Shaping a nanobody against a DUF4183 domain-containing protein

How does a binder cover a surface where greasy side chains lie among charges, amides and exposed backbone? Burying the greasy parts is generally favorable, but polar groups that lose their water need new partners. That is the problem posed by a site of strands and loops on a DUF4183 domain-containing protein from Burkholderiaceae.

The target sequence, which may be one domain of the protein: MALPDFIFTGEAVLSANGTSQYVAVPATGTPTQVILTNLGPAVAYVGYGTTVTVATGHPLVQNVPVVMNLNSATNIAAITTGDPAQIRITAGK

The starting binder, a nanobody: QVQLVESGGGLVQAGGSLRLSCAASGSTLSDYFTGWYRQAPGKQRELVAAIFSEGKIGYADSVKGRFTLSRDNAKNTVYLQMNSLKPEDTAVYYCNVASAREYWGQGTQVTVSS

Every structure and outcome here is a computed view of the interface, and none is a laboratory measurement. Residues are numbered sequentially along each chain, without an antibody numbering scheme. Mutations are always in the binder, in its CDR2 and CDR3 binding loops. Each variant is made from the current lead and compared with it. The first lead is the starting design, which has no reliably modelled position on the target.

What happens with I57V/A98L, which trims a CDR2 side chain and enlarges one in CDR3?

Prediction: The effect is positive, and this variant becomes the current lead. The binder now has a defined position, with Val57 hydrogen bonding backbone to backbone with target Phe6, and Leu98 resting against target Thr37 and Asn63. Leucine plausibly reaches surface that alanine cannot, though either mutation could account for the gain.

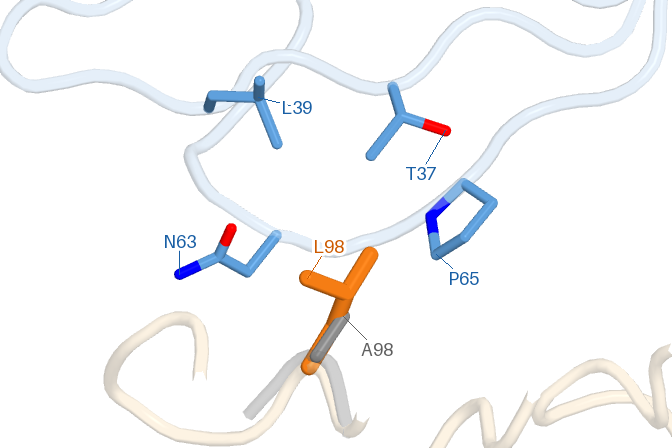
A98L, with the old binder laid onto the new pose, shows the old side chain in gray, the new in orange, and target Thr37, Leu39, Asn63 and Pro65 in blue. Here and below, any dashes link polar atoms that lie close in one sampled model; only those that persist from model to model count as bonds in the text.

How does the binder respond to the smaller hydrophobic residues of F52L/L98V?

Prediction: The pair is tolerated, with no clear change, so the current lead stays. In CDR2, Phe52 lies against target Phe8 and Ile35, whereas Leu52 meets target Phe6 and Ile35. Val98 keeps leucine's partners and adds target Leu39. Both positions seem able to accept another nonpolar shape.

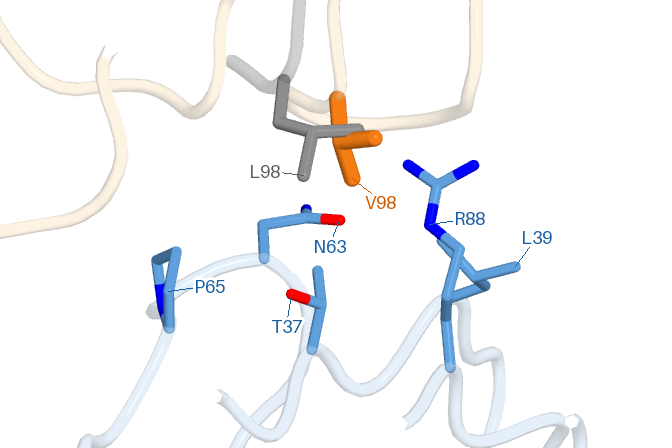
L98V is shown beside target Thr37, Leu39 and Asn63.

What comes of K56Q/G58M in CDR2?

Prediction: The effect is strongly negative. In the current lead, Lys56 leans on target Phe6, and Gly58 grazes target Phe6 and Phe8. The variant cannot be placed with confidence. Glycine has no side chain, so methionine may crowd a close approach between the chains, although the lysine is lost too.

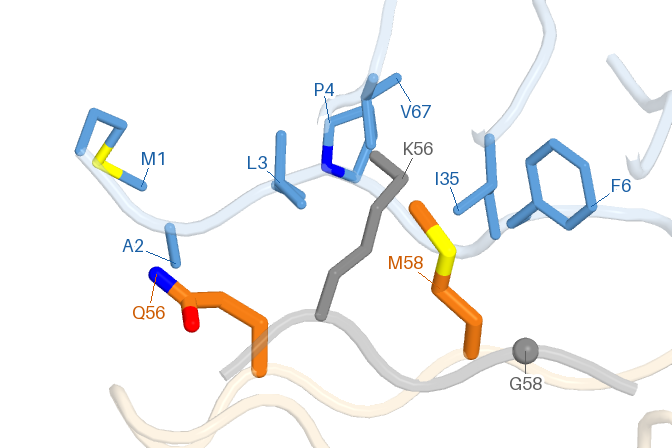
K56Q/G58M appears with target Pro4, Phe6, Ile35 and Val67.

What if G58D/R101E puts an acid in each loop?

Prediction: This is severely damaging, and no dependable complex emerges. Aspartate would bring charge beside the rings of target Phe6 and Phe8, where shedding water is probably costly. Arg101 in CDR3 only brushes target Asn63, but reversing its charge could also matter.

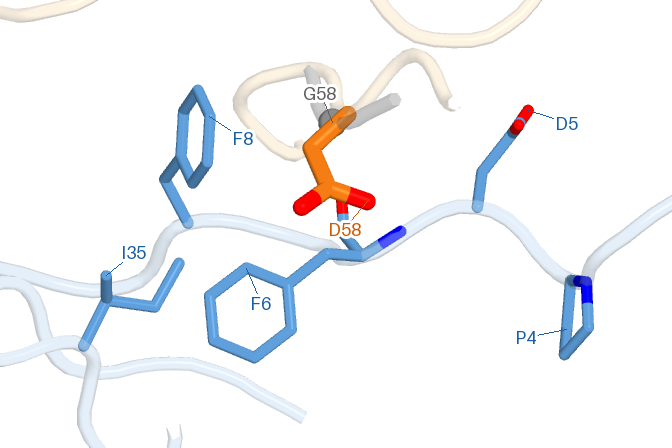
G58D is laid onto the earlier pose near target Asp5, Phe6 and Phe8.

How does CDR3 take S99G/R101P?

Prediction: The effect is large and negative. Ser99 makes a backbone hydrogen bond to target Asn63, the residue Arg101 lightly touches, and the variant has no settled position. Glycine loosens a backbone while proline restricts it, so together they may change the loop shape that presents this bond.

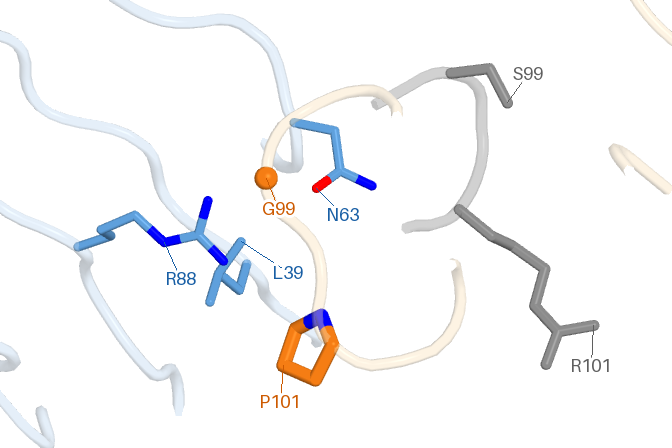
S99G/R101P is overlaid on the earlier pose with target Leu39, Asn63 and Arg88.

What does F52N/G58L do?

Prediction: It is highly damaging, leaving the binding arrangement uncertain. A small polar amide replaces the ring that covers target Phe8 and Ile35, while leucine adds bulk where glycine skims target Phe6 and Phe8. Lost hydrophobic contact and crowding are both plausible causes.

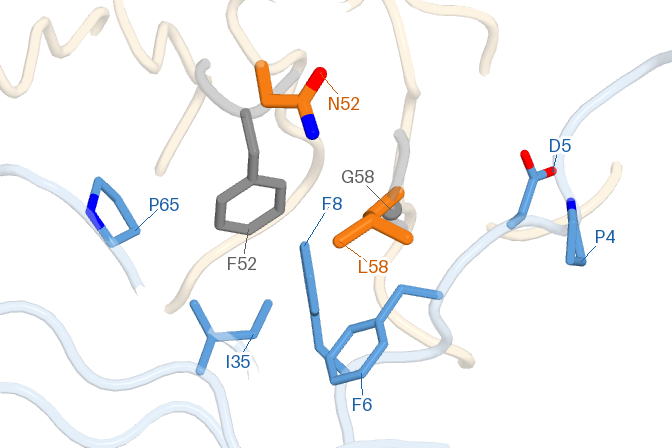
F52N/G58L is set on the earlier pose beside target Phe6, Phe8 and Ile35.

And F52M/Y59P, also within CDR2?

Prediction: A strongly negative effect follows, with no convincing fit. Tyr59 lies against target Asp5 and shares backbone hydrogen bonds with target Phe6 and Phe8. Proline lacks the amide hydrogen used in such strand pairing, which makes it the likelier culprit, though methionine also removes the ring facing target Phe8 and Ile35.

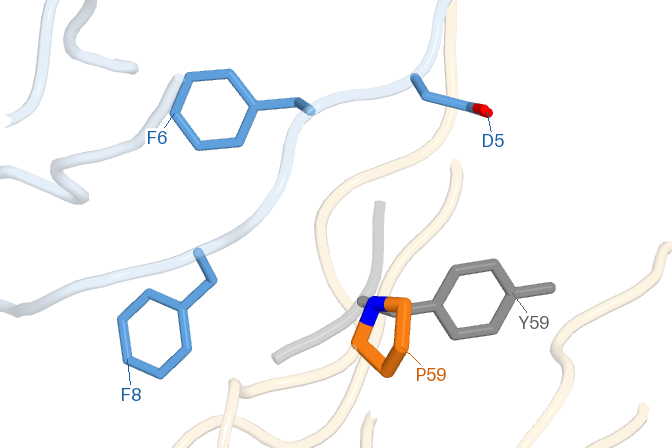
Y59P is drawn with target Asp5, Phe6 and Phe8.

What follows when L98V/E102V places valines in CDR3?

Prediction: The pair is very damaging, and the modelled complex becomes unreliable. Leu98 contacts target Thr37 and Asn63, while Glu102 forms a salt bridge with target Arg88 that valine cannot make. Because L98V is tolerated alongside F52L, suspicion falls mainly on the lost charge pair.

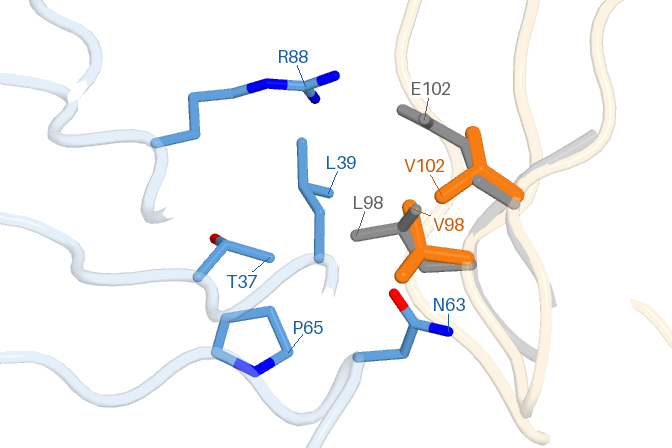
L98V/E102V is superimposed on the earlier pose near target Thr37, Leu39, Asn63 and Arg88.

How does F52N/L98A, which restores the original alanine, fare?

Prediction: Its effect is sharply negative. The variant gives up the ring against target Phe8 and Ile35 and the leucine against target Thr37 and Asn63, and it finds no clear position. Removing nonpolar surface from both loops probably leaves too little to bury.

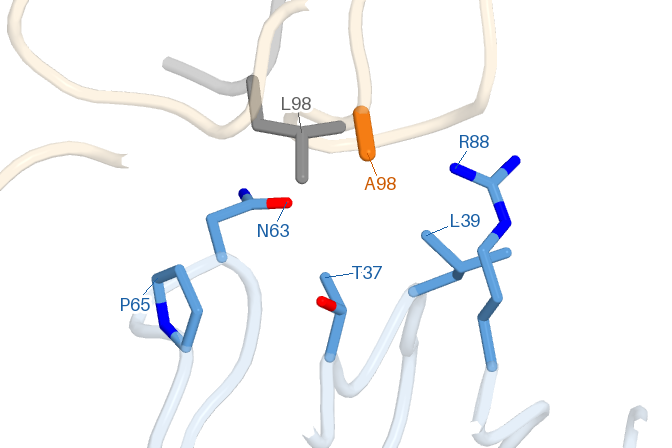
L98A is shown facing target Thr37, Leu39 and Asn63.

What about F52Y/K56V, which adds a hydroxyl and removes a charge?

Prediction: This is advantageous, and both mutations pass into the current lead. Tyr52 keeps the contacts with target Phe8 and Ile35 and extends to target Pro65. Val56 only skims target Phe6 and Ile35, where lysine lay more fully against that phenylalanine. Aromatic rings sit well against proline, which may explain the gain, but valine could contribute.

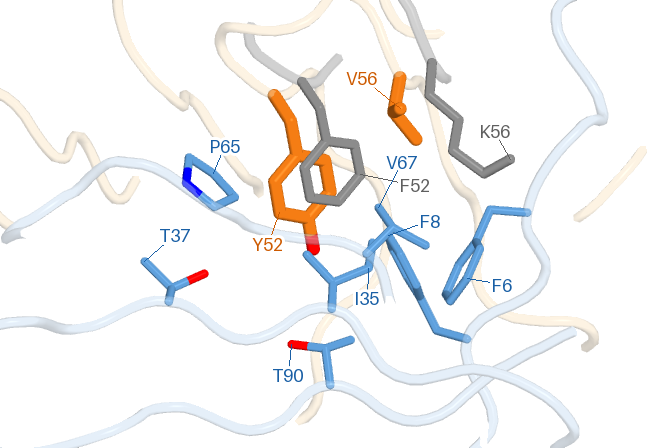
F52Y/K56V appears among target Phe6, Phe8, Ile35 and Pro65.

What is the effect of S53T/E54N, just along CDR2?

Prediction: It is positive, making this variant the current lead. Ser53 and Glu54 hardly reach target Pro65. Now Thr53 hydrogen bonds to the backbone of target Asn63, and Asn54 settles against target Pro65. In CDR3, Ala100 also gains a backbone hydrogen bond to target Gln62. Compact, neutral polar residues may let the binder sit closer to this target loop.

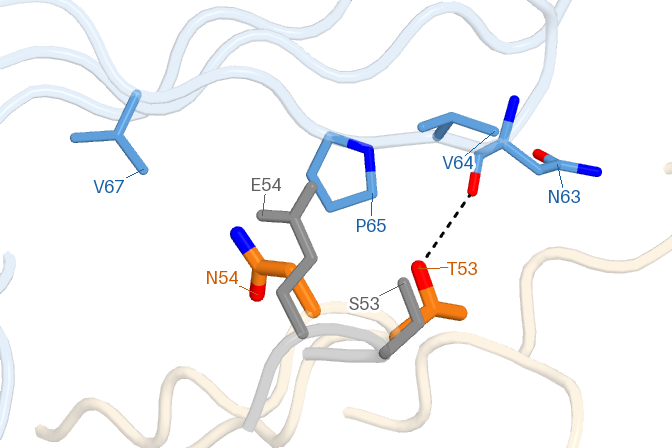
S53T/E54N is drawn beside target Asn63, Val64, Pro65 and Val67.

Where does V56D/Y59N take the design?

Prediction: The combination is severely damaging, and the binder's placement becomes doubtful. Aspartate puts a charge near the greasy target Phe6 and Ile35. Asparagine could in principle keep the backbone bonds to target Phe6 and Phe8, but it lacks the ring that rests on target Asp5. Either change might unsettle the pairing.

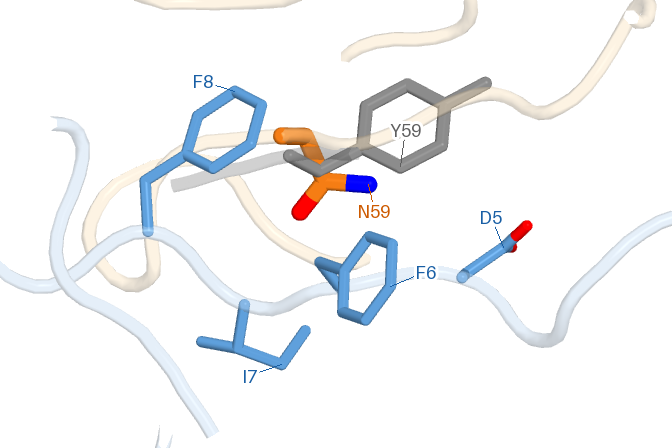
Y59N is shown along target Asp5, Phe6, Ile7 and Phe8.

What results from T53P/E102Y?

Prediction: The effect is heavily negative, with no trustworthy arrangement of the chains. Proline cannot donate the hydrogen bond that Thr53 gives to the backbone of target Asn63, and neutral tyrosine cannot reproduce the salt bridge to target Arg88. Both losses may count.

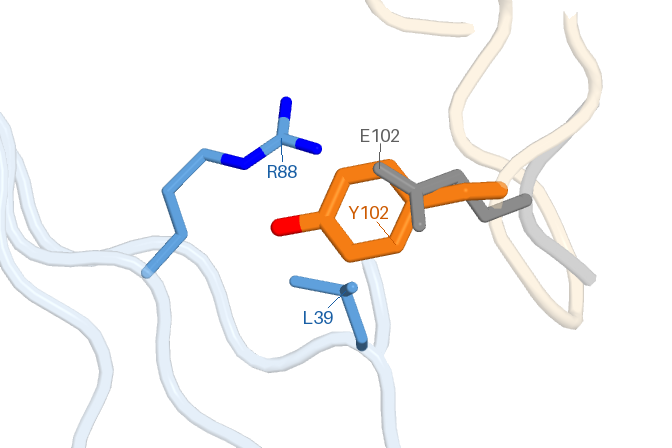
E102Y is laid onto the earlier pose next to target Leu39 and Arg88.

How does Y59F/A100D compare, with a hydroxyl removed and an acid added?

Prediction: It is advantageous and takes over as the current lead. Phe59 retains the contact with target Asp5 and the backbone bonds to target Phe6 and Phe8, so the hydroxyl appears dispensable. Asp100 keeps alanine's backbone bond to target Gln62. These unchanged contacts do not explain the improvement.

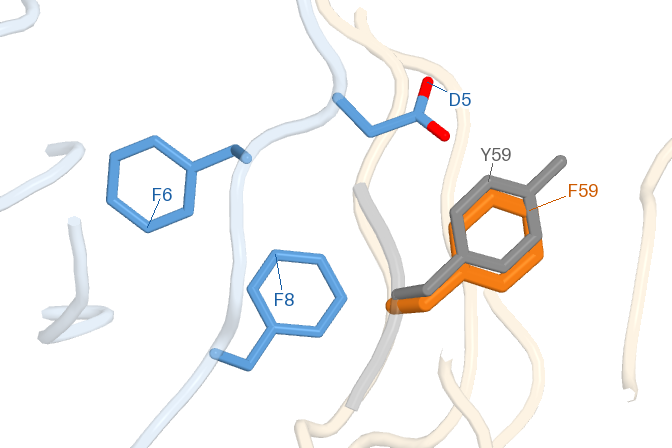
Y59F appears with target Asp5, Phe6 and Phe8.

What does N54D/G58N bring to CDR2?

Prediction: A large negative effect results, and the binder is no longer clearly seated. Aspartate resembles Asn54 in shape but brings a charge against target Pro65. Asparagine at 58 adds a side chain near target Phe6 and Phe8, again suggesting a need for glycine's small size or backbone freedom.

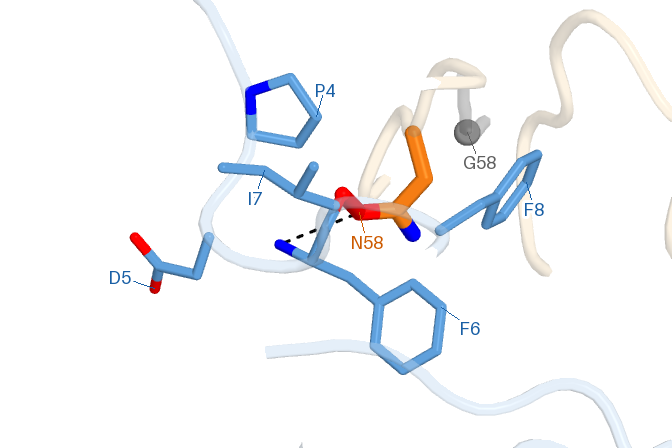
G58N is shown near target Asp5, Phe6, Ile7 and Phe8.

What if CDR3 carries N96W/L98S?

Prediction: That is highly damaging and yields no credible complex. In the current lead, Asn96 hydrogen bonds to target Arg88, and Leu98 now lies against target Leu39. Bulky tryptophan probably disrupts the polar contact, while serine offers little to a hydrophobic neighbor.

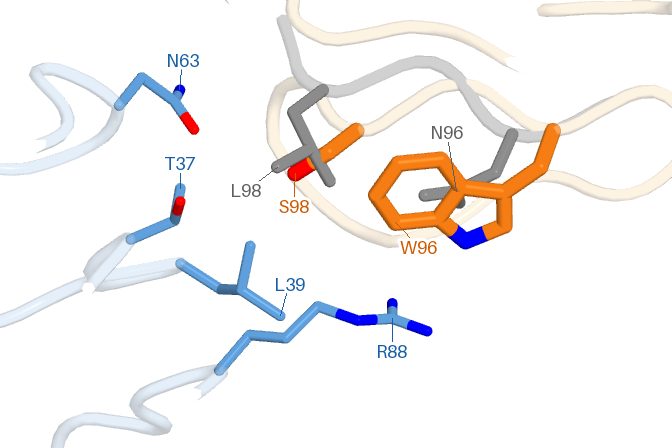
N96W/L98S is drawn with target Thr37, Leu39, Asn63 and Arg88.

How does Y52W/L98T play out?

Prediction: The effect is negative, though the binder keeps a defined position. Trp52 holds tyrosine's partners, reaches target Thr90 and hydrogen bonds to target Thr37. Thr98 still meets target Leu39 and adds a hydrogen bond to target Arg88. Elsewhere, binder Phe33 gains contact with target Arg88 and binder Glu102 with target Leu39, while binder Ala50 loses target Phe8. That loss, or the cost of burying polar groups, may outweigh the additions, but the contacts give no clear answer.

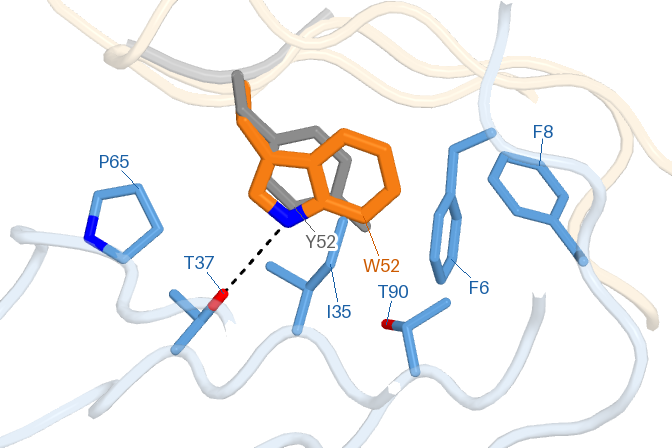
Y52W appears among target Phe8, Ile35, Thr37, Pro65 and Thr90.

What happens under G58L/S99A?

Prediction: The pair is very damaging, leaving the binder's position unresolved. Alanine could in principle preserve the backbone bond from Ser99 to target Asn63. Crowding by leucine near target Phe6 and Phe8 therefore seems the likelier cause, although serine may help shape CDR3.

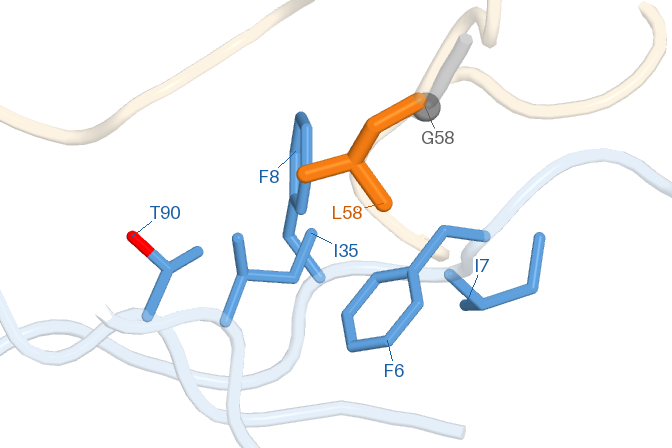
G58L is overlaid on the earlier pose beside target Phe6, Phe8, Ile35 and Thr90.

And the branched side chains of G58I/F59V?

Prediction: Their effect is strongly negative, with no reliable fit. Isoleucine adds bulk where glycine just reaches target Phe6 and Phe8, and valine removes the ring against target Asp5. Both residues generally suit strands, so local fit probably matters more here than that preference.

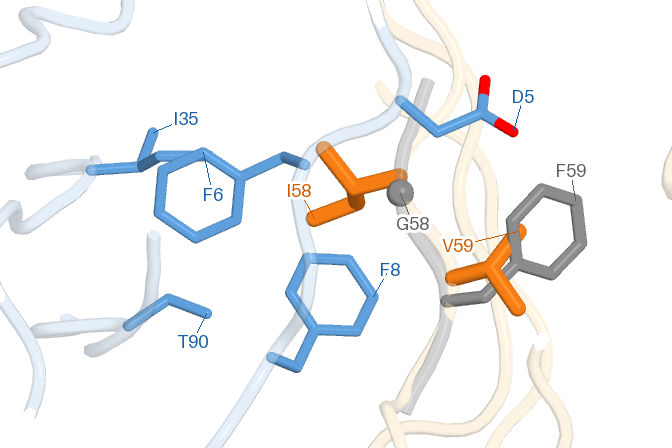
G58I/F59V is set on the earlier pose near target Asp5, Phe6, Phe8 and Ile35.

Which design comes out best overall?

It is the lead produced by Y59F/A100D, carrying F52Y/S53T/E54N/K56V/I57V/Y59F/A98L/A100D relative to the start. Their combined predicted effect is strongly positive, and the interface is modelled with confidence.

Its sequence: QVQLVESGGGLVQAGGSLRLSCAASGSTLSDYFTGWYRQAPGKQRELVAAIYTNGVVGFADSVKGRFTLSRDNAKNTVYLQMNSLKPEDTAVYYCNVLSDREYWGQGTQVTVSS

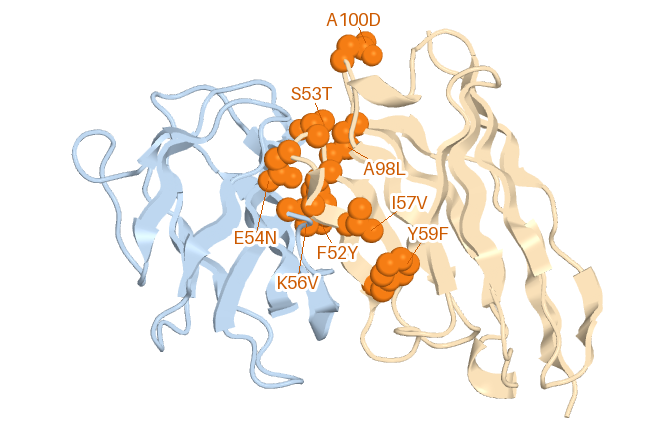
The whole final complex shows the target in pale blue and the binder in pale orange, with side chains that differ from the start as orange spheres.

What does this target want from a binder?

The predictions favor a CDR2 that pairs with the target's strand, using the backbone of Val57 and Phe59 against target Phe6 and Phe8. They favor an aromatic residue at 59 and glycine at 58. Every replacement of that glycine accompanies a large predicted loss, though always with a second mutation. Binder Leu47, Ala50 and Tyr52 cover target Phe8, and the tyrosine also spans target Ile35 and Pro65. Position 52 appears to need substantial nonpolar surface, as does 98, where leucine meets target Leu39.

Around this patch, the models favor matched polar groups. Binder Tyr37, Asn96 and an acidic Glu102 engage target Arg88, with the tyrosine also bonding to target Glu11. Small neutral residues at 53 and 54 suit the target loop around Pro65, and binder Ser99 and Asp100 make backbone hydrogen bonds to target Asn63 and Gln62, respectively. The binder's framework residues Asp61 and Lys64 rest against target Ile7.

Since all mutations come in pairs, individual preferences remain inferences. Within that limit, the predictions argue against any side chain at 58, proline at 53, 59 or 101, acids at 54 or 56, small polar residues at 52 or 98, and removing the partners of target Arg88. They favor preserving the close strand pairing and its hydrophobic cover over simply adding contacts.